# A helical minibinder against the toxin CcdB

The starting design was a 79-residue minibinder that lay against the toxin CcdB from Sphingomonadaceae, using its second and third helices. All structures and binding effects here were computed, so however plausible, they remain unmeasured predictions.

Target sequence: MARFDVIKTKSDALVVDCQSEFLEYLQTRFVIPLLPPDLEPKIAERLNPVFLIEGQNYVLYPQFSASIAVRELGPPVASLANQHSRIIDALDMLVSGF

Starting binder: MSEVEIRKRALQTKLSDLERFVAQHSGPAAETAKQKLKWIREKADAMGVGPENLQKLKSLEFLFYIVEVGFEAALEAAQ

Predicted starting complex, target first:
């Protein structure tokens, strides 16, 4: 499981695994939900960036980020590693306001 | 009744139960949980019940789980 993998949870939701590889020994992963676009109004492209996952658009929703137990995670279905700067920028906006 | 409709009604019941439980508490954890539950409630109530809504429903169920576990953890830490 690699950082910035898109993972389907046991409940069949999509999350991005943002856990640092130096912390893989923990029994939890820090994840950010990916939501269908019609759940979120288009408020801020930087805070809620849109990604194409398996042919469908999803919105990253850092406001609901959480650490969840590793046992709640299923297999990876995609990777956003090549777009990690957009994910980091969204987290920066939530944390620092920039 | 469709799978989406059955699960939407179940989620709405779970929301009511957790909203009531959170309302029995005060402080930042309770206020945060209340705000997040309000968001989930608004999206669940506006959602249709056709099969195209299944992924939206799964997403809302997962967000509810996050709030539920997070609030329970905050209560445990305050002991």
């Amino acid at each position: 499981m690699a950082r910035f993998d898109v993972i389907k949870t046991k409940s069949d939701a999509l999350v991005v695994d943002c856990q640092s590889e130096f912390l893989e020994y923990l029994q939890t992963r820090f994840v950010i939900p990916l939501l269908p676009p019609d759940l979120e109004p288009k408020i801020a492209e930087r805070l809620n960036p849109v990604f194409l996952i398996e042919g469908q658009n999803y919105v990253l929703y850092p406001q609901f980020s959480a650490s969840i137990a590793v046992r709640e995670l299923g297999p990876p279905v995609a990777s956003l590693a090549n777009q990690h700067s957009r994910i980091i920028d969204a987290l920066d906006m939530l944390v620092s306001g920039f | 009744m469709s799978e989406v409709e059955i699960r939407k009604r179940a989620l709405q019941t779970k929301l009511s139960d957790l909203e009531r439980f959170v309302a029995q508490h005060s402080g930042p954890a309770a206020e945060t949980a209340k705000q997040k539950l309000k968001w989930i409630r608004e999206k669940a109530d506006a959602m249709g019940v056709g099969p195209e809504n299944l992924q939206k429903l799964k997403s809302l169920e997962f967000l509810f789980y996050i709030v539920e576990v997070g609030f329970e953890a905050a209560l445990e830490a305050a002991q």

From helix 2, binder Lys36, Trp39 and Ile40 gathered around target Phe64. From helix 3, binder Leu63 rested on target Pro33, Leu35 and Phe64, while binder Phe62 covered target Thr9, Ala13, Val15 and Ile68. Binder Lys56 and Lys58 formed salt bridges with target Asp38 and Asp12, respectively.

Each mutant was made from, and compared with, the best design so far, called the reference.

## Helix 3 and the surface around target Leu35

G48P/S59E scored far above the starting design. Binder Ser59 had only grazed the target, whereas Glu59 lay along target Leu35, Pro36 and Leu39 and hydrogen-bonded to the Leu39 backbone. That bond may have outweighed the like charge of nearby target Asp38. Binder position 48, in a loop, made no lasting contact before or after. The pose also shifted, and binder Lys36 gained a hydrogen bond to the backbone of target Ser65. This mutant became the reference.

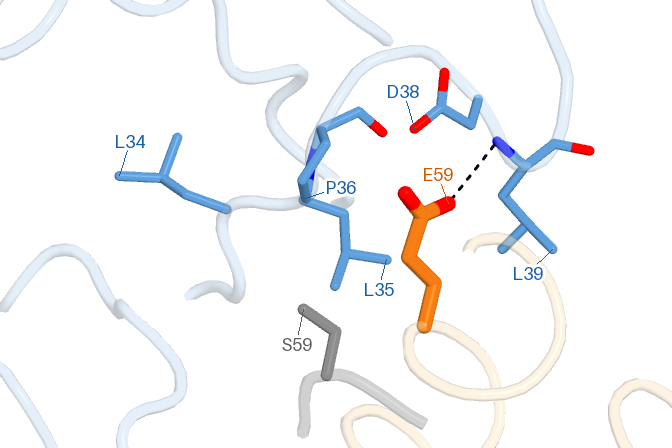
S59E beside target Leu35, Pro36, Asp38 and Leu39, with the old side chain gray, the new one orange and target residues blue. Dashes in these pictures mark polar contacts in a single prediction; the discussion ignores those that don't recur across predictions.

With L63Y/V67L, predicted affinity was far lower. Binder Leu63 had fitted against target Pro33, Leu35 and Phe64, and binder Val67 against Phe64, but the mutant could not be placed reliably. Both replacements were larger, so crowding of this hydrophobic patch was a plausible cause.

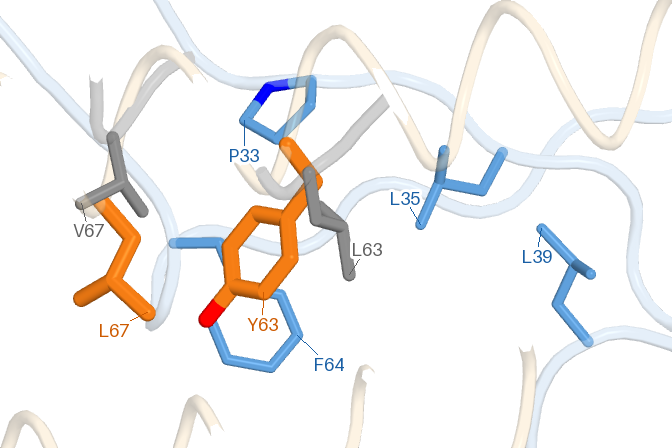
L63Y/V67L near target Pro33, Leu35, Leu39 and Phe64.

F21L/Q55M/F62M scored above the reference. Binder position 21, on helix 1, stayed clear of the target, and Met55 leaned on target Asp38 as Gln55 had. Binder Met62 kept the phenylalanine's contact with target Ala13 but lost Leu35, while binder Leu63 gained target Tyr61. Flexible methionine may have let the helix settle better, though no change was tested alone. All three were carried into the new reference.

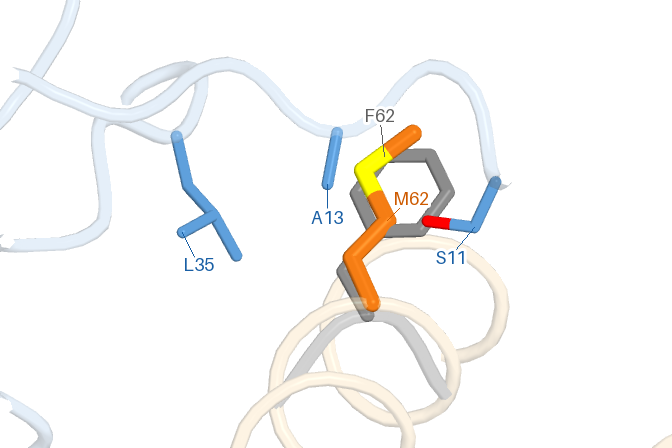
F62M near target Ser11, Ala13 and Leu35.

## The target loop from Pro36 to Leu39

Predicted affinity for E59Y/V69I was far lower than for the reference. Binder Glu59, which in this reference hydrogen-bonded to the backbone of both target Asp38 and Leu39, gave way to a tyrosine that touched the loop without those bonds. Binder Ile69 met target Ile68 and Glu72 just as valine had, making position 59 the likelier cause.

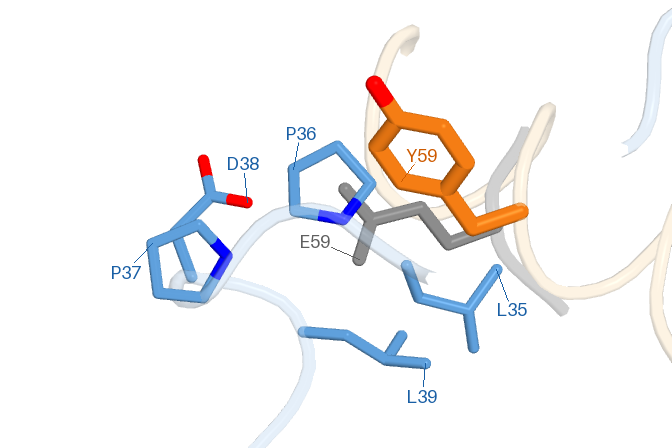
E59Y beside target Leu35, Pro36, Asp38 and Leu39.

E59L/L60M also scored far below the reference. Binder Leu59 touched target Leu35 and Asp38, but its hydrocarbon side chain could not hydrogen-bond to the loop. Binder Met60 lost the contact that Leu60 had made with target Leu39. Removing the like charge near target Asp38 apparently did not repay these losses.

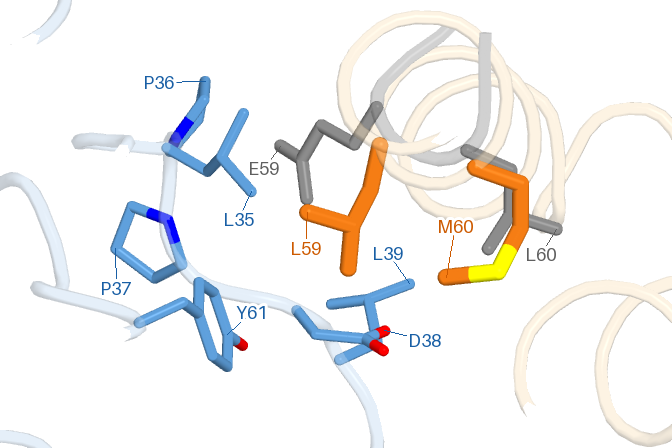
E59L/L60M near target Leu35, Pro36, Asp38, Leu39 and Tyr61.

## Target Phe64 and the neighbouring strand

For K36Y/I66Y/A73D, predicted affinity was far lower, and no dependable binding arrangement emerged. In the reference, binder Lys36 lay against target Phe64 and bonded to the Ser65 backbone, binder Ile66 touched target Pro33, and binder Ala73 skimmed the target strand around Ile68. Bulky rings or a poorly solvated aspartate could each have disturbed this close approach.

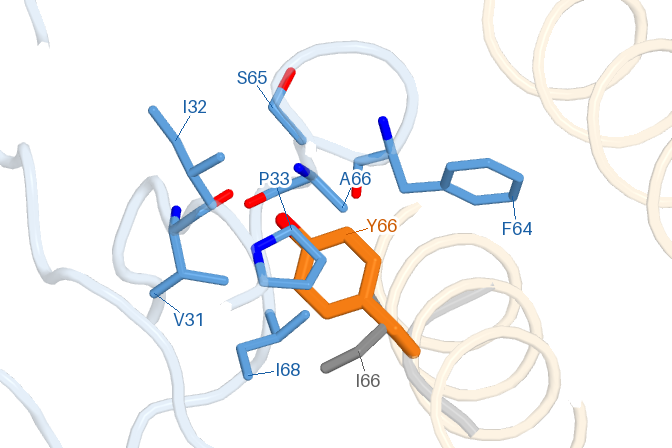
I66Y laid onto the earlier design's pose, near target Pro33, Phe64, Ala66 and Ile68.

I40Q/L60E/G70S fell far below the reference in score, again with an uncertain placement. Binder Ile40 and Leu60 had covered target Phe64 and Leu39, and polar replacements would suit those greasy partners poorly. Binder Gly70 had brushed target Ala66, Ser67 and Ile68, where even serine might have lacked room.

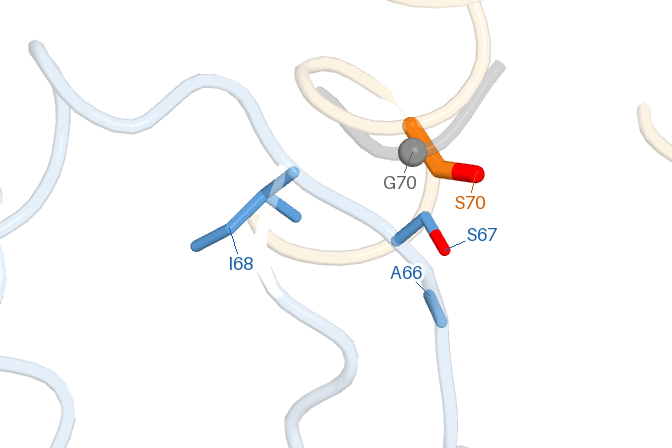
G70S beside target Ala66, Ser67 and Ile68.

## The acidic loop, target Arg71 and the patch between them

E59D/E76N had lower predicted affinity than the reference. Binder Asp59 kept the negative charge near target Asp38 but lost the backbone hydrogen bonds, probably because it was one methylene shorter than glutamate. Farther along helix 3, binder Asn76 gave up the salt bridge that Glu76 had made with target Arg71. Either loss could have contributed.

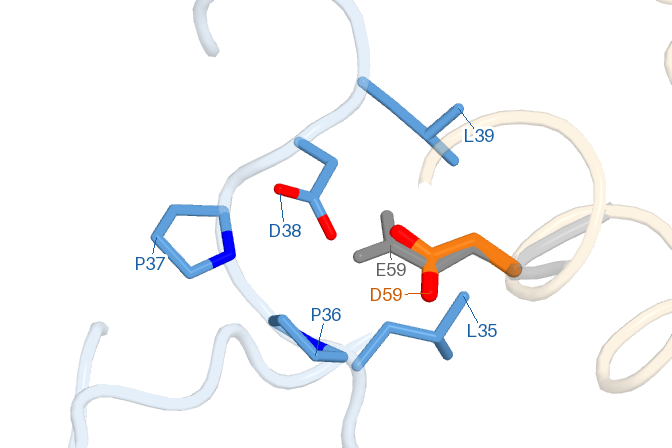
E59D beside target Leu35, Pro36, Asp38 and Leu39.

I40Y/L60N/M62F scored far below the reference and yielded no trustworthy complex. The changes replaced binder Ile40 against target Phe64, binder Leu60 against target Leu39 and binder Met62 against target Ala13. Phenylalanine at 62 had been accommodated in earlier designs, so the bulky Tyr40 and polar Asn60 were the stronger suspects.

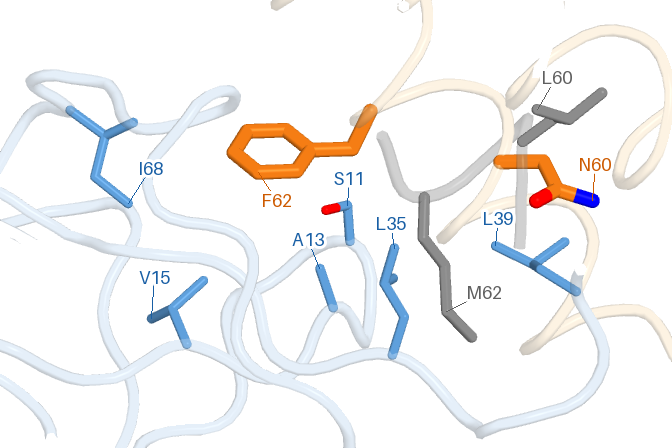
L60N/M62F near target Ala13, Val15, Leu35, Leu39 and Ile68.

K36Q/E59S lowered predicted affinity. Binder Gln36 still touched target Phe64, with its hydrogen bond moved from the backbone of target Ser65 to that of Gln63. Binder Ser59 retained only the contact with target Leu39 and no longer bonded to the loop. This reversal supported the idea that Glu59 had contributed to the first gain, although the change at 36 clouded the comparison.

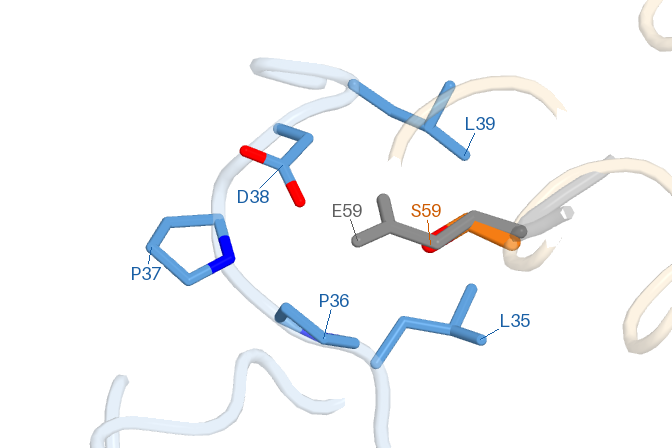
E59S beside target Leu35, Pro36, Asp38 and Leu39.

The score for L63M/E76K was far below that of the reference, and its position on the target was unresolved. Binder Leu63 had nestled among target Pro33, Leu35, Tyr61 and Phe64, a space that unbranched methionine might have filled less well. Binder Lys76 also put a positive charge where glutamate had paired with target Arg71, inviting repulsion.

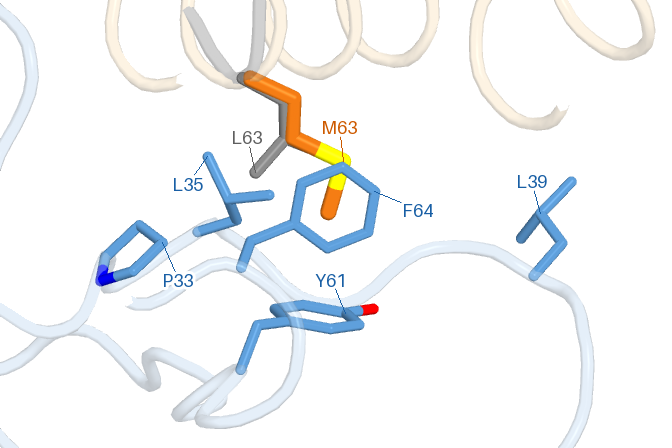
L63M among target Pro33, Leu35, Tyr61 and Phe64.

L63T/V67L gave far lower predicted affinity, with no convincing fit to inspect. Threonine at binder position 63 offered less hydrophobic surface than leucine and brought a hydroxyl into a nonpolar site. Because V67L, next to target Phe64, was shared with the earlier tyrosine mutant, it could also have explained both results.

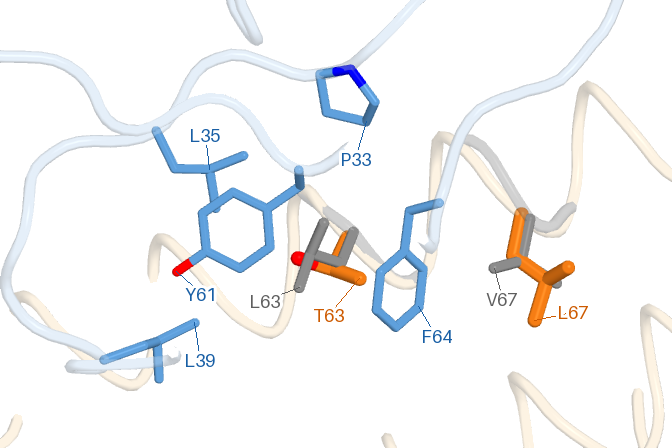
L63T/V67L laid onto the earlier design's pose, near target Pro33, Leu35, Tyr61 and Phe64.

K56H/E59K/E76Q scored below the reference. Binder Lys59 formed a salt bridge with target Asp38 and a hydrogen bond to target Tyr61, but lost glutamate's bonds to the loop backbone. Binder His56 hydrogen-bonded to target Asp38 while giving up the lysine's contact with Leu39, and binder Gln76 only brushed target Arg71. Binder Leu60 and Leu63 also lost target Leu39 and Tyr61, respectively. An attractive new charge pair seemingly could not offset the contacts that went missing.

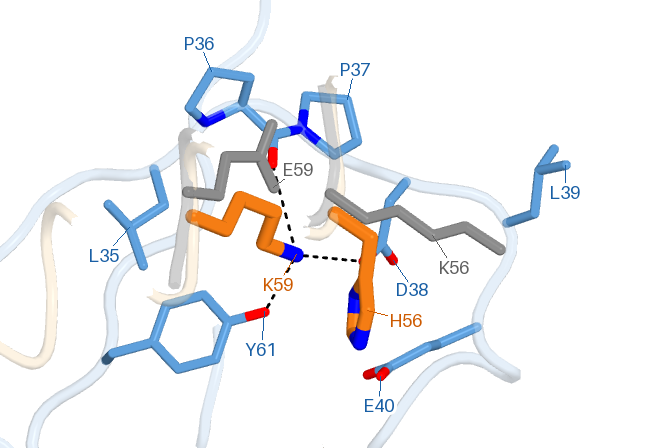
K56H/E59K near target Pro36, Asp38, Leu39, Glu40 and Tyr61.

With K36E/E59K/L63H, predicted affinity dropped far lower, and the binding mode was left in doubt. Binder Glu36 could not donate lysine's hydrogen bond to the target Ser65 backbone, and binder His63 put a polar ring where leucine had met the hydrophobic patch. Lys59 had allowed a defined complex in the previous mutant, which pointed toward the other changes.

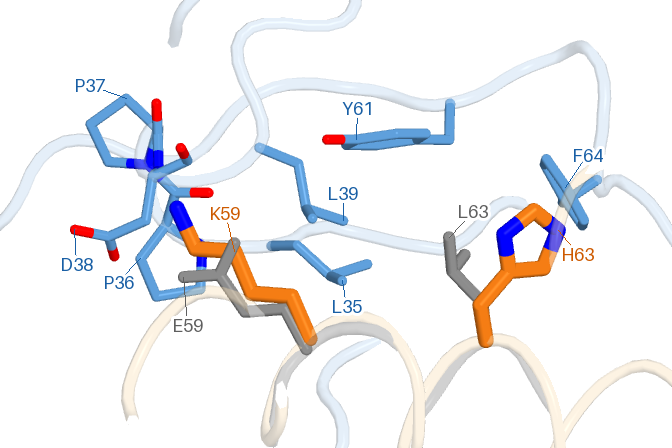
E59K/L63H laid onto the earlier design's pose, near target Leu35, Asp38, Leu39, Tyr61 and Phe64.

L63F/A73G/E76Q scored far below the reference, without a credible docked structure. Phenylalanine kept binder position 63 hydrophobic, but its flat ring may have fitted poorly between target Pro33 and Phe64. Glycine in place of binder Ala73 could have loosened helix 3, and binder Gln76 lacked the charge to pair with target Arg71.

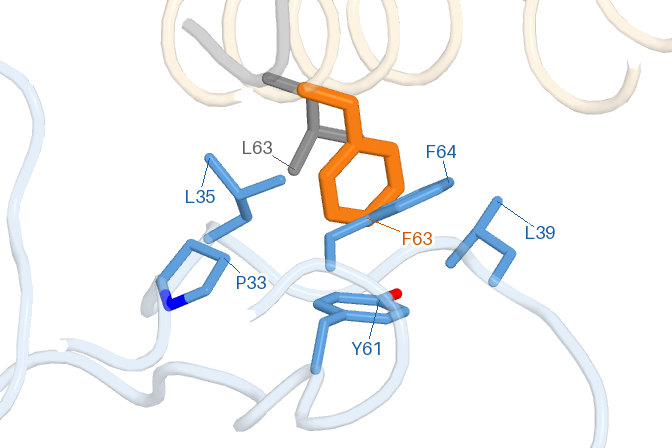
L63F among target Pro33, Leu35, Tyr61 and Phe64.

Predicted affinity was far lower for L63M/A73I/E76Q, which could not be positioned reliably either. Methionine again replaced binder Leu63, isoleucine added bulk where binder Ala73 had skimmed the target strand, and the salt bridge to target Arg71 was forfeited. Mutants with neutral residues at 76 had docked before, so positions 63 and 73 seemed likelier causes.

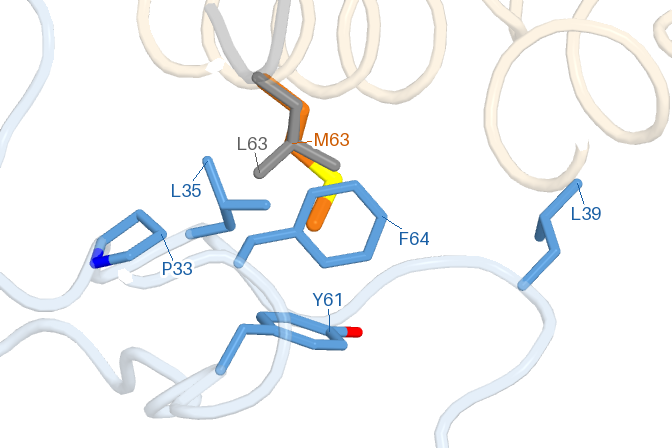
L63M near target Pro33, Leu35, Leu39, Tyr61 and Phe64.

## The complete interface

The best design overall carried F21L/G48P/Q55M/S59E/F62M. It scored far above the start, and its interface was predicted with confidence.

Final binder: MSEVEIRKRALQTKLSDLERLVAQHSGPAAETAKQKLKWIREKADAMPVGPENLMKLKELEMLFYIVEVGFEAALEAAQ

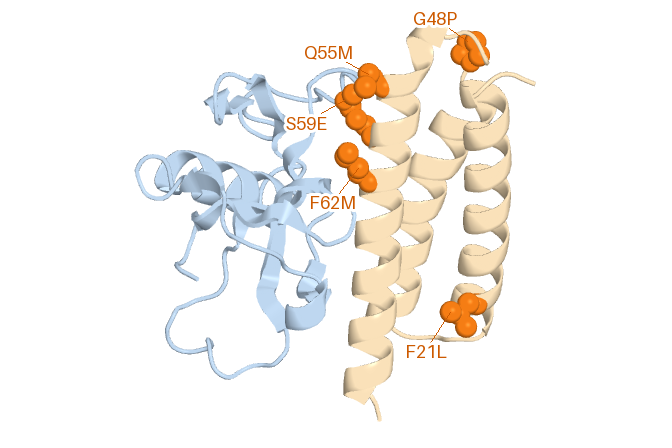
The final complex, with the target pale blue, the binder pale orange and side chains that differ from the start as orange spheres.

The predictions favored a close aliphatic fit around target Pro33, Leu35, Tyr61 and Phe64, with leucine at binder position 63, supported by Ile40, Ile66, Val67 and the aromatic Trp39. Every mutant replacing Leu63 scored far lower, although each carried other changes. At the target loop, they favored glutamate at binder position 59, long enough to hydrogen-bond to the backbone of target Asp38 and Leu39 despite the like charge, with binder Leu60 covering target Leu39.

Around this centre, the favored design used binder Lys36 to reach the target Ser65 backbone, binder Met62 against target Ala13, and binder Glu76 to pair with target Arg71. It kept binder positions 70 and 73 small beside the target strand. As far as these combined changes could show, the predictions argued against new rings or polar groups in the hydrophobic patch, and against trading the loop's backbone hydrogen bonds for a more obvious charge match.